User: Which surface of the TrfB transcriptional repressor domain-containing protein from Betaproteobacteria does this 87-residue minibinder cover?

Target: MKLKRLSPDEFDSLPWMAKTRFHDQTWSILRAVLVDGRTQADVATEYGVSKQRVNSLMGDFKRNYIAQAAATSNAVVSVTLEMPEQLALEVAGLLDALKACTDEDKKTEALEKAQNAVRRATKLLKG

Starting binder: GRRRTLSLTLTLALERNGAEALIVFADASSDDPDVVVDVLSVTARIVSDTATEVRVRVDLTIEIENDTGRPATIRVTITVVEPPPER

Co-folded model of the target and the binder:
Amino acid sequence: MKLKRLSPDEFDSLPWMAKTRFHDQTWSILRAVLVDGRTQADVATEYGVSKQRVNSLMGDFKRNYIAQAAATSNAVVSVTLEMPEQLALEVAGLLDALKACTDEDKKTEALEKAQNAVRRATKLLKG
Amino acid sequence: GRRRTLSLTLTLALERNGAEALIVFADASSDDPDVVVDVLSVTARIVSDTATEVRVRVDLTIEIENDTGRPATIRVTITVVEPPPER
Repeated sequence: MKLKRLSPDEFDSLPWMAKTRFHDQTWSILRAVLVDGRTQADVATEYGVSKQRVNSLMGDFKRNYIAQAAATSNAVVSVTLEMPEQLALEVAGLLDALKACTDEDKKTEALEKAQNAVRRATKLLKG
Repeated sequence: GRRRTLSLTLTLALERNGAEALIVFADASSDDPDVVVDVLSVTARIVSDTATEVRVRVDLTIEIENDTGRPATIRVTITVVEPPPER
């Protein structure tokens, strides 16, 4: 089992991409990211479009590709995390500190405190 | 402005069903259109491959720029797809 990007043939053969081809810039941007593996920021700079525009195009492509994959009985697994920005930044900071910490007793205590804080907040919201 | 980087690691488990390859997508967005969310990198690796299960670790880095002065909600989706067999 291995991980891959879309091959040129796979990308070119997608029905949605065949229709998009008449809008050269959209097709070129998506191909640069999905087939060539370039970053969205670099592609945005090259094509003179915003990073938000590239991200929007990528979102459109992913929705169409996933819908097609589901329709053809391909296995698809998705995980969505949705959280307030401030909470996301605090969780990311905690995870970084856990990676950097070599004291197993401190890590255990920190995780326990974090779990208890989440439980208390959840209980508060439920009433 | 208020530019922050967020790094996430997730491990997804998939039932093994004969596929030879997997494709990984990630996307990130905000509920507020004035909050800019950019995907800076997505990397993935197979960390376990048994007769019944494949586990994929996905590392995602995003940049959030929120100059609005308002709290925003960030949505991150990671999707793993088994592509159609090649013809």

Model: It covers two target strands and nearby helices. Binder strand 2 pairs with target K2 to K4, strand 5 pairs with target A75 to M83, and strands 1 and 3 meet helices around target L89 and K51, respectively. All structures and binding outcomes here are computed, with no measurement behind them.

User: Does T5E leave the binder's affinity intact?

Model: No, predicted affinity actually increases. Binder T5, on strand 1, only grazes target L89, and glutamate has no lasting partner, so the contacts don't explain the gain. This candidate becomes the working design.

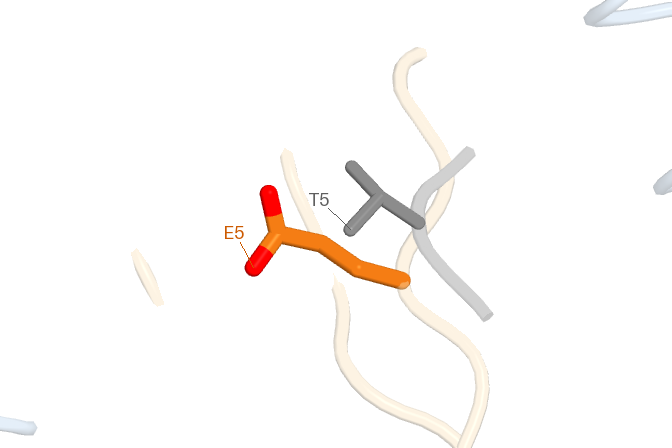
T5E, with no target residue near enough to draw; close-ups show old side chains in gray, new ones in orange and target residues in blue. Here and below, any dashes link polar atoms that lie close in one sampled model; a bond that most other predictions lack is treated as absent in the text.

User: Is V76S+E82L neutral as far as binding goes?

Model: No, it's predicted to be highly detrimental. On strand 5, binder V76 and E82 make backbone hydrogen bonds with target L81 and A75, but the candidate has no reliable bound arrangement. Serine may weaken the strand, though neither mutation is isolated.

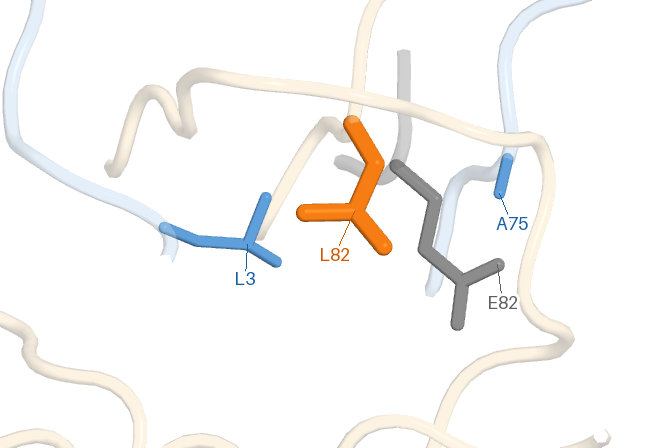
E82L beside target L3 and A75.

User: Would V81R+E82F make a stronger or weaker binder?

Model: Much weaker, in the prediction. Binder V81 rests against target Y65 and V76, with binder E82 against target A75. Two bulkier side chains may crowd this end of the strand, but the new complex is too uncertain to tell.

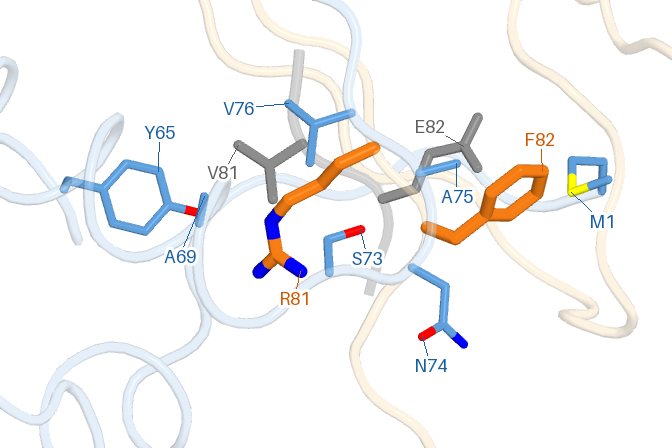
V81R+E82F among target Y65, A69, A75 and V76.

User: Gain, loss or no change from I64R+V81S?

Model: A large predicted loss. Polar side chains replace binder I64, which lies against target E85, and binder V81, against target Y65. No convincing complex emerges, perhaps because nonpolar packing is lost.

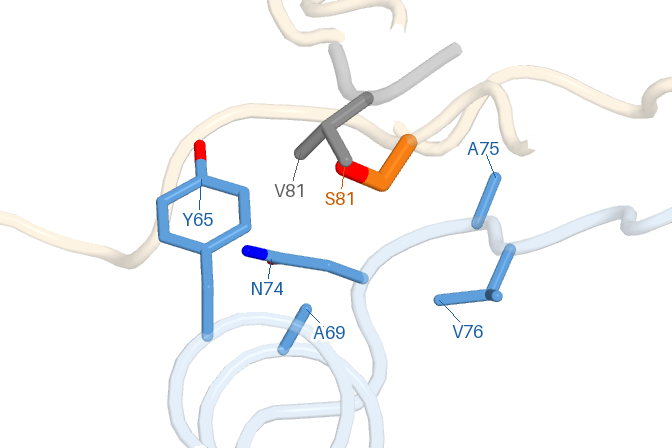
V81S near target Y65, A69 and V76.

User: Identify the impact of I23D on binding strength.

Model: Predicted strength decreases sharply. Binder I23, on strand 2, nestles against target K4 and Y65; with aspartate, the binder cannot be placed reliably. A charge probably suits this aromatic patch poorly. The working design still carries only T5E.

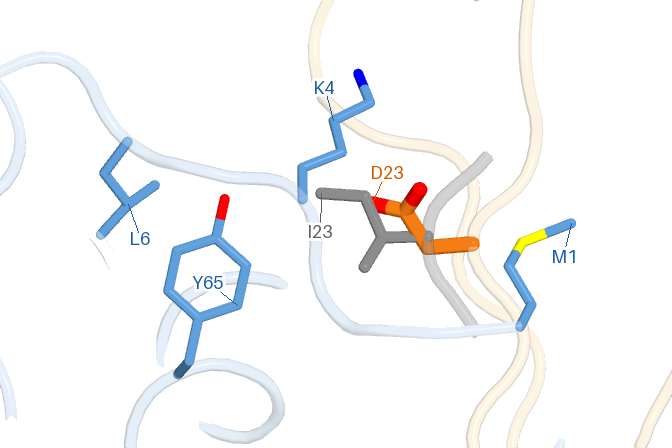
I23D beside target K4, L6 and Y65.

User: Does L6Y+I74K leave affinity intact?

Model: No, computed affinity drops, so neither is kept. Binder Y6 touches target L89 as well as A88. Binder K74 retains the backbone bond to target M83 but shifts from target E85 to A88. These contacts offer no clear cause.

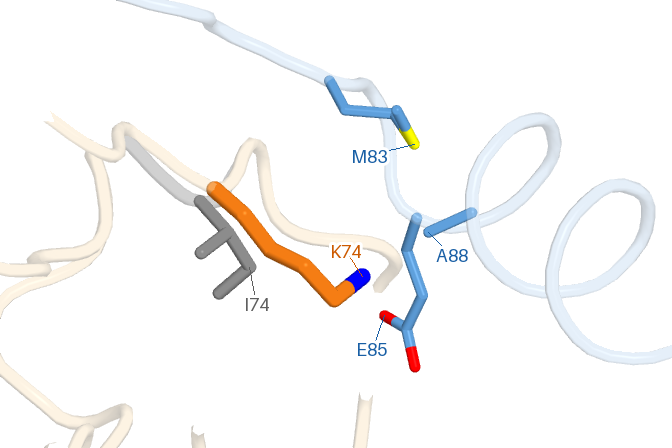
I74K with target M83, E85 and A88.

User: Is D27E a neutral change?

Model: Yes, about neutral in the prediction. The longer side chain on binder strand 2 trades a salt bridge with target K62 for one with R63, apparently an even exchange. The working design stays as it is.

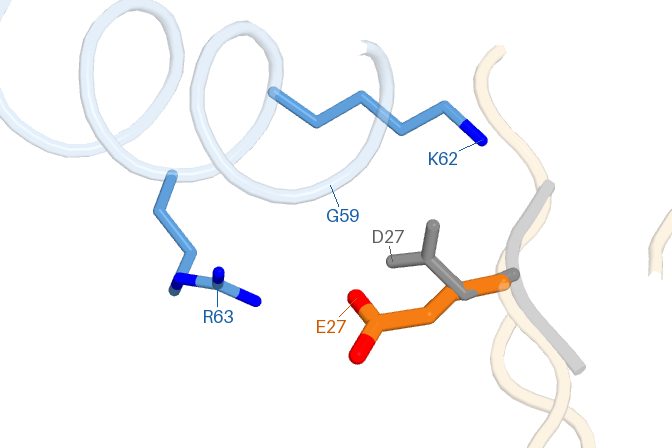
D27E near target G59, K62 and R63.

User: With S7I+V36Q, would you call the binder stronger or weaker?

Model: Stronger, as modelled, and both are kept. Binder I7 brushes target L95 and K99 besides A92, while Q36 lies against target Q52 as valine does. Nearby, binder L40 gains a backbone bond with target A41 and contact with K51. Other contacts disappear, but strand 3 may sit better overall.

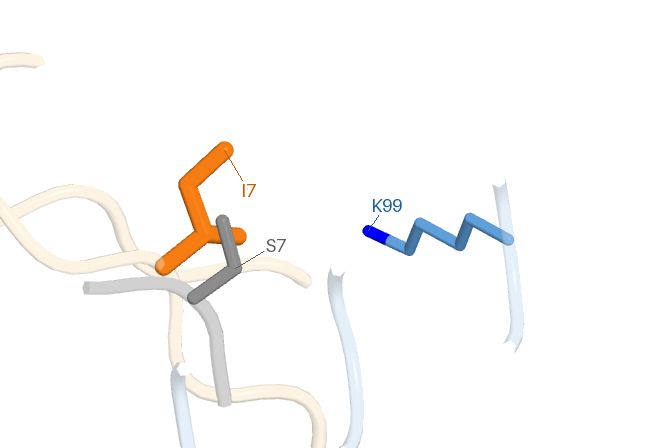
S7I near target K99.

User: Gain, loss or no change from V39D+L40F+E63D+E86D?

Model: A large computed loss. Binder positions 39 and 40 give up backbone hydrogen bonds to target Q40, A41 and N55. The aspartates at 63 and 86, perhaps too short, lose salt bridges to target K51 and K4. No single mutation can be blamed, and none is kept.

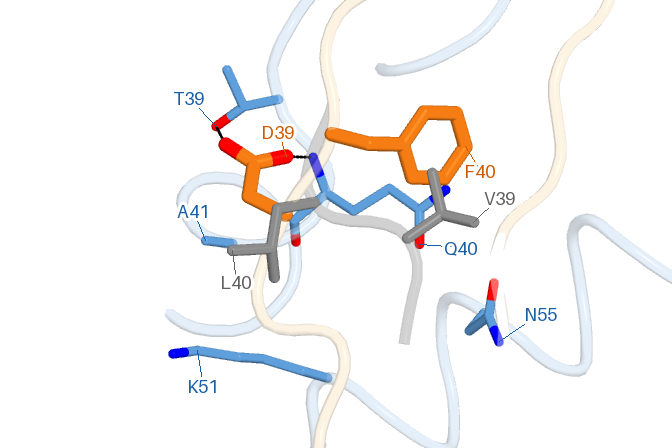
V39D+L40F facing target Q40, A41, K51 and N55.

User: Identify the impact of A21G+E82M on binding strength.

Model: Modelled strength decreases steeply, so the pair is dropped. Binder A21 fits against target K2 and K4, whereas glycine only skims M1 and K2 and may loosen strand 2. Binder M82 preserves the contacts with target A75 and adds a backbone bond to S73.

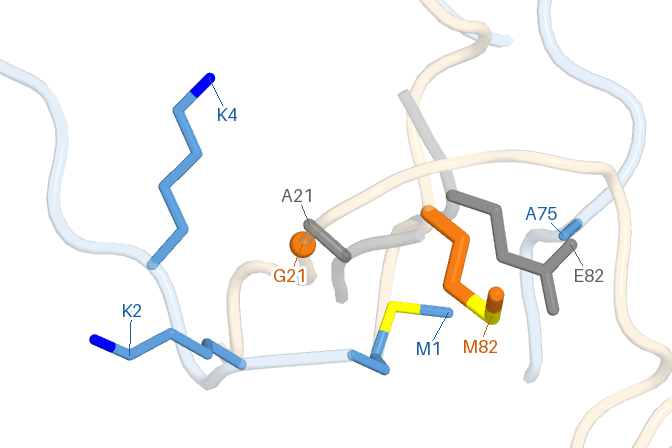
A21G+E82M with target M1, K2, K4 and A75.

User: Does affinity survive V37E+E82R intact?

Model: No, predicted affinity falls a long way, and neither is kept. Binder E37 gains a backbone bond to target N55, and binder R82 still pairs with target A75. Packing against target K2, L6 and V77 fades elsewhere, but the local contacts don't explain the drop.

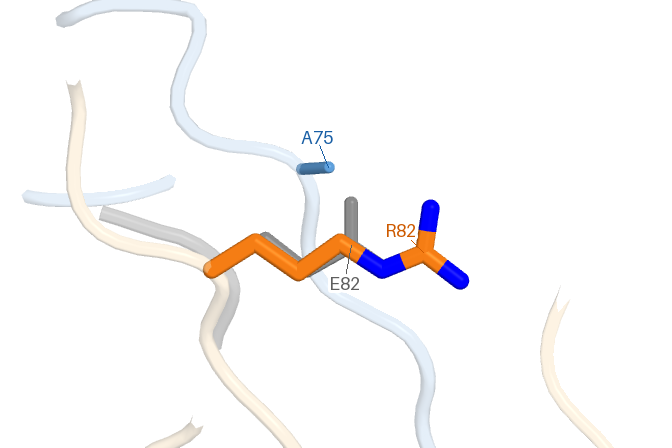
E82R beside target A75.

User: Is D27E+D38L+P71D+T79D neutral for binding?

Model: No, it's predicted to be beneficial. Binder E27 forms salt bridges with target K62 and R63, and binder D79 adds another to K62 while retaining threonine's contacts with target I66 and S78. Acids plausibly suit this basic helix.

Binder L38 exchanges a hydrogen bond to target Q52 for broader packing across K51, Q52 and N55. Binder D71, unlike proline, bonds to the backbone of target E85 and Q86, despite E85's like charge. All four join the working design and share the credit.

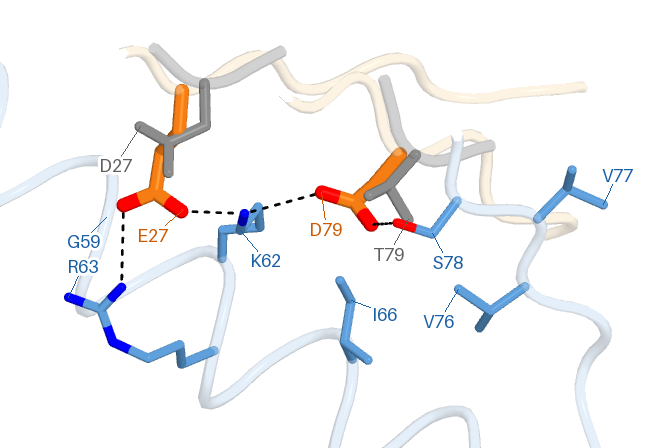
D27E+T79D around target K62, R63, I66 and S78.

User: Would T61E+P83I give a stronger or weaker binder?

Model: Stronger, by prediction, and both carry forward. Binder position 61 has no stable target partner either way, and I83 only brushes target K4, Y65 and N74, whereas proline presses against K4. Binder L22 gains contact with target L3, but binder E86 loses its salt bridge to target K4, leaving the gain unexplained.

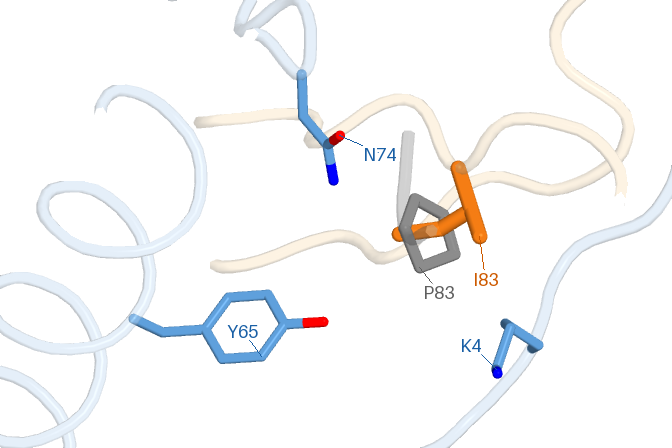
P83I near target K4, Y65 and N74.

User: Gain, loss or no change from L22K+V42A+I46M+D79I?

Model: A large modelled loss, so none is retained. Binder K22 keeps the backbone pairing but loses leucine's contact with target L3. Binder I79 forfeits the salt bridge to target K62 and the hydrogen bond to S78. Either could matter. Binder A42 loses only a faint touch on target Q40, and M46 covers the same target residues as isoleucine.

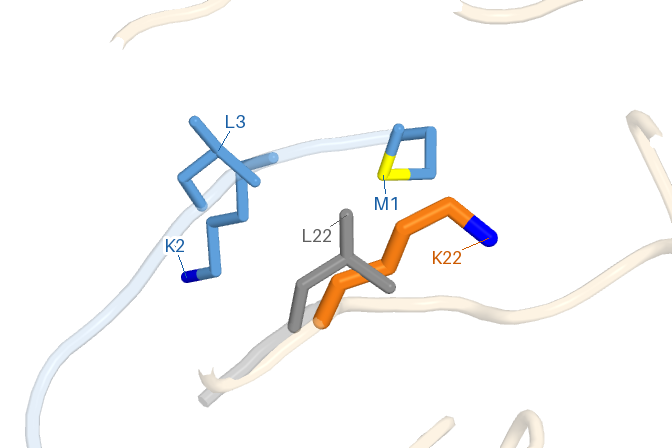
L22K against target M1, K2 and L3.

User: Identify the impact of E20D+E82M on binding strength.

Model: Predicted strength is essentially unaffected, and the working design stands. Backbone bonds to target K2 and A75 persist with the new side chains. Tolerance of E82M here points to glycine as the problem in A21G+E82M, although the surrounding sequence differs.

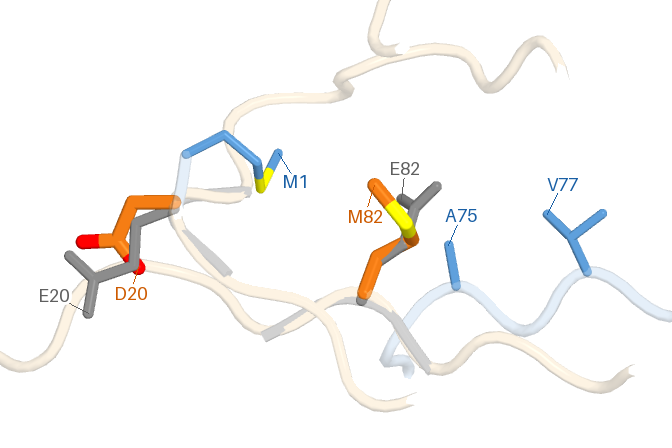
E20D+E82M with target M1, A75 and V77.

User: Does L6F+A72P+V76I+I78V leave affinity intact?

Model: Yes, expected affinity is about the same. Binder F6 covers target L89 and A92 as leucine does, and the other three preserve backbone bonds to target E85, L81 and V79. These nonpolar swaps seem tolerated together but are not adopted.

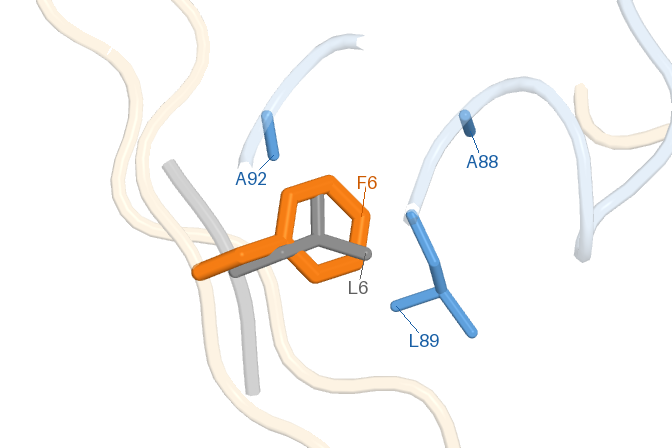
L6F beside target A88, L89 and A92.

User: Is P84K a neutral change?

Model: Yes, roughly neutral as computed. In a binder loop, a glancing contact with target N74 becomes a backbone hydrogen bond, with no evident benefit. The working design keeps proline.

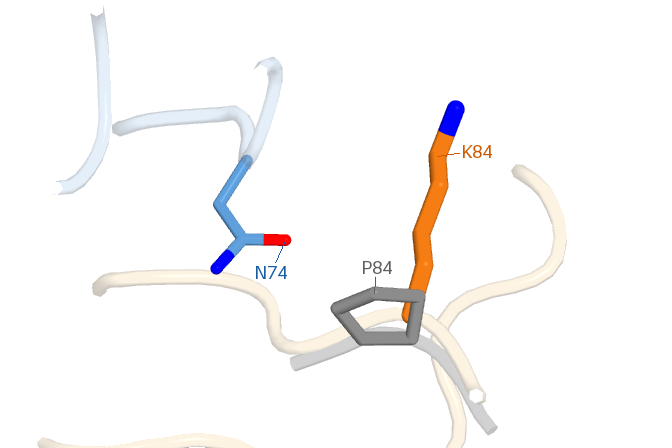
P84K next to target N74.

User: Which design comes out best overall?

Model: The one carrying T5E+S7I+D27E+V36Q+D38L+T61E+P71D+T79D+P83I. It is predicted to bind far better than the start, with a confidently modelled interface.

Its sequence: GRRRELILTLTLALERNGAEALIVFAEASSDDPDVQVLVLSVTARIVSDTATEVRVRVDLEIEIENDTGRDATIRVTIDVVEIPPER

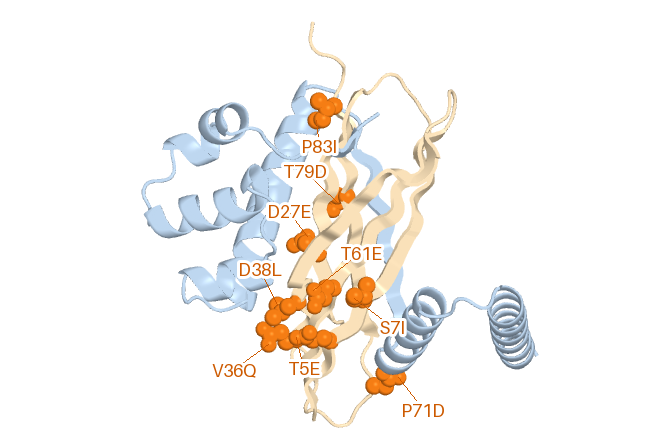
The final complex, with the target pale blue, the binder pale orange and side chains that differ from the start as orange spheres.

User: What does this target want from a binder?

Model: The predictions favor backbone pairing along both target strands, through binder positions 20 and 22 and the even positions from 72 to 82, plus backbone bonds from 39 and 40. They favor nonpolar side chains alongside: binder A21, L22 and I23 at the target's N-terminal strand, F25 and V81 against target Y65, and L38 across target K51 to N55. Acids at binder 27, 79 and 63 complement target K62, R63 and K51.

The clearest thing to avoid is aspartate at binder 23. Glycine at 21, lysine at 22, serine at 76, polar residues at 81, isoleucine at 79 and V39D+L40F also accompany large predicted losses, but only in combinations, so their individual costs remain uncertain.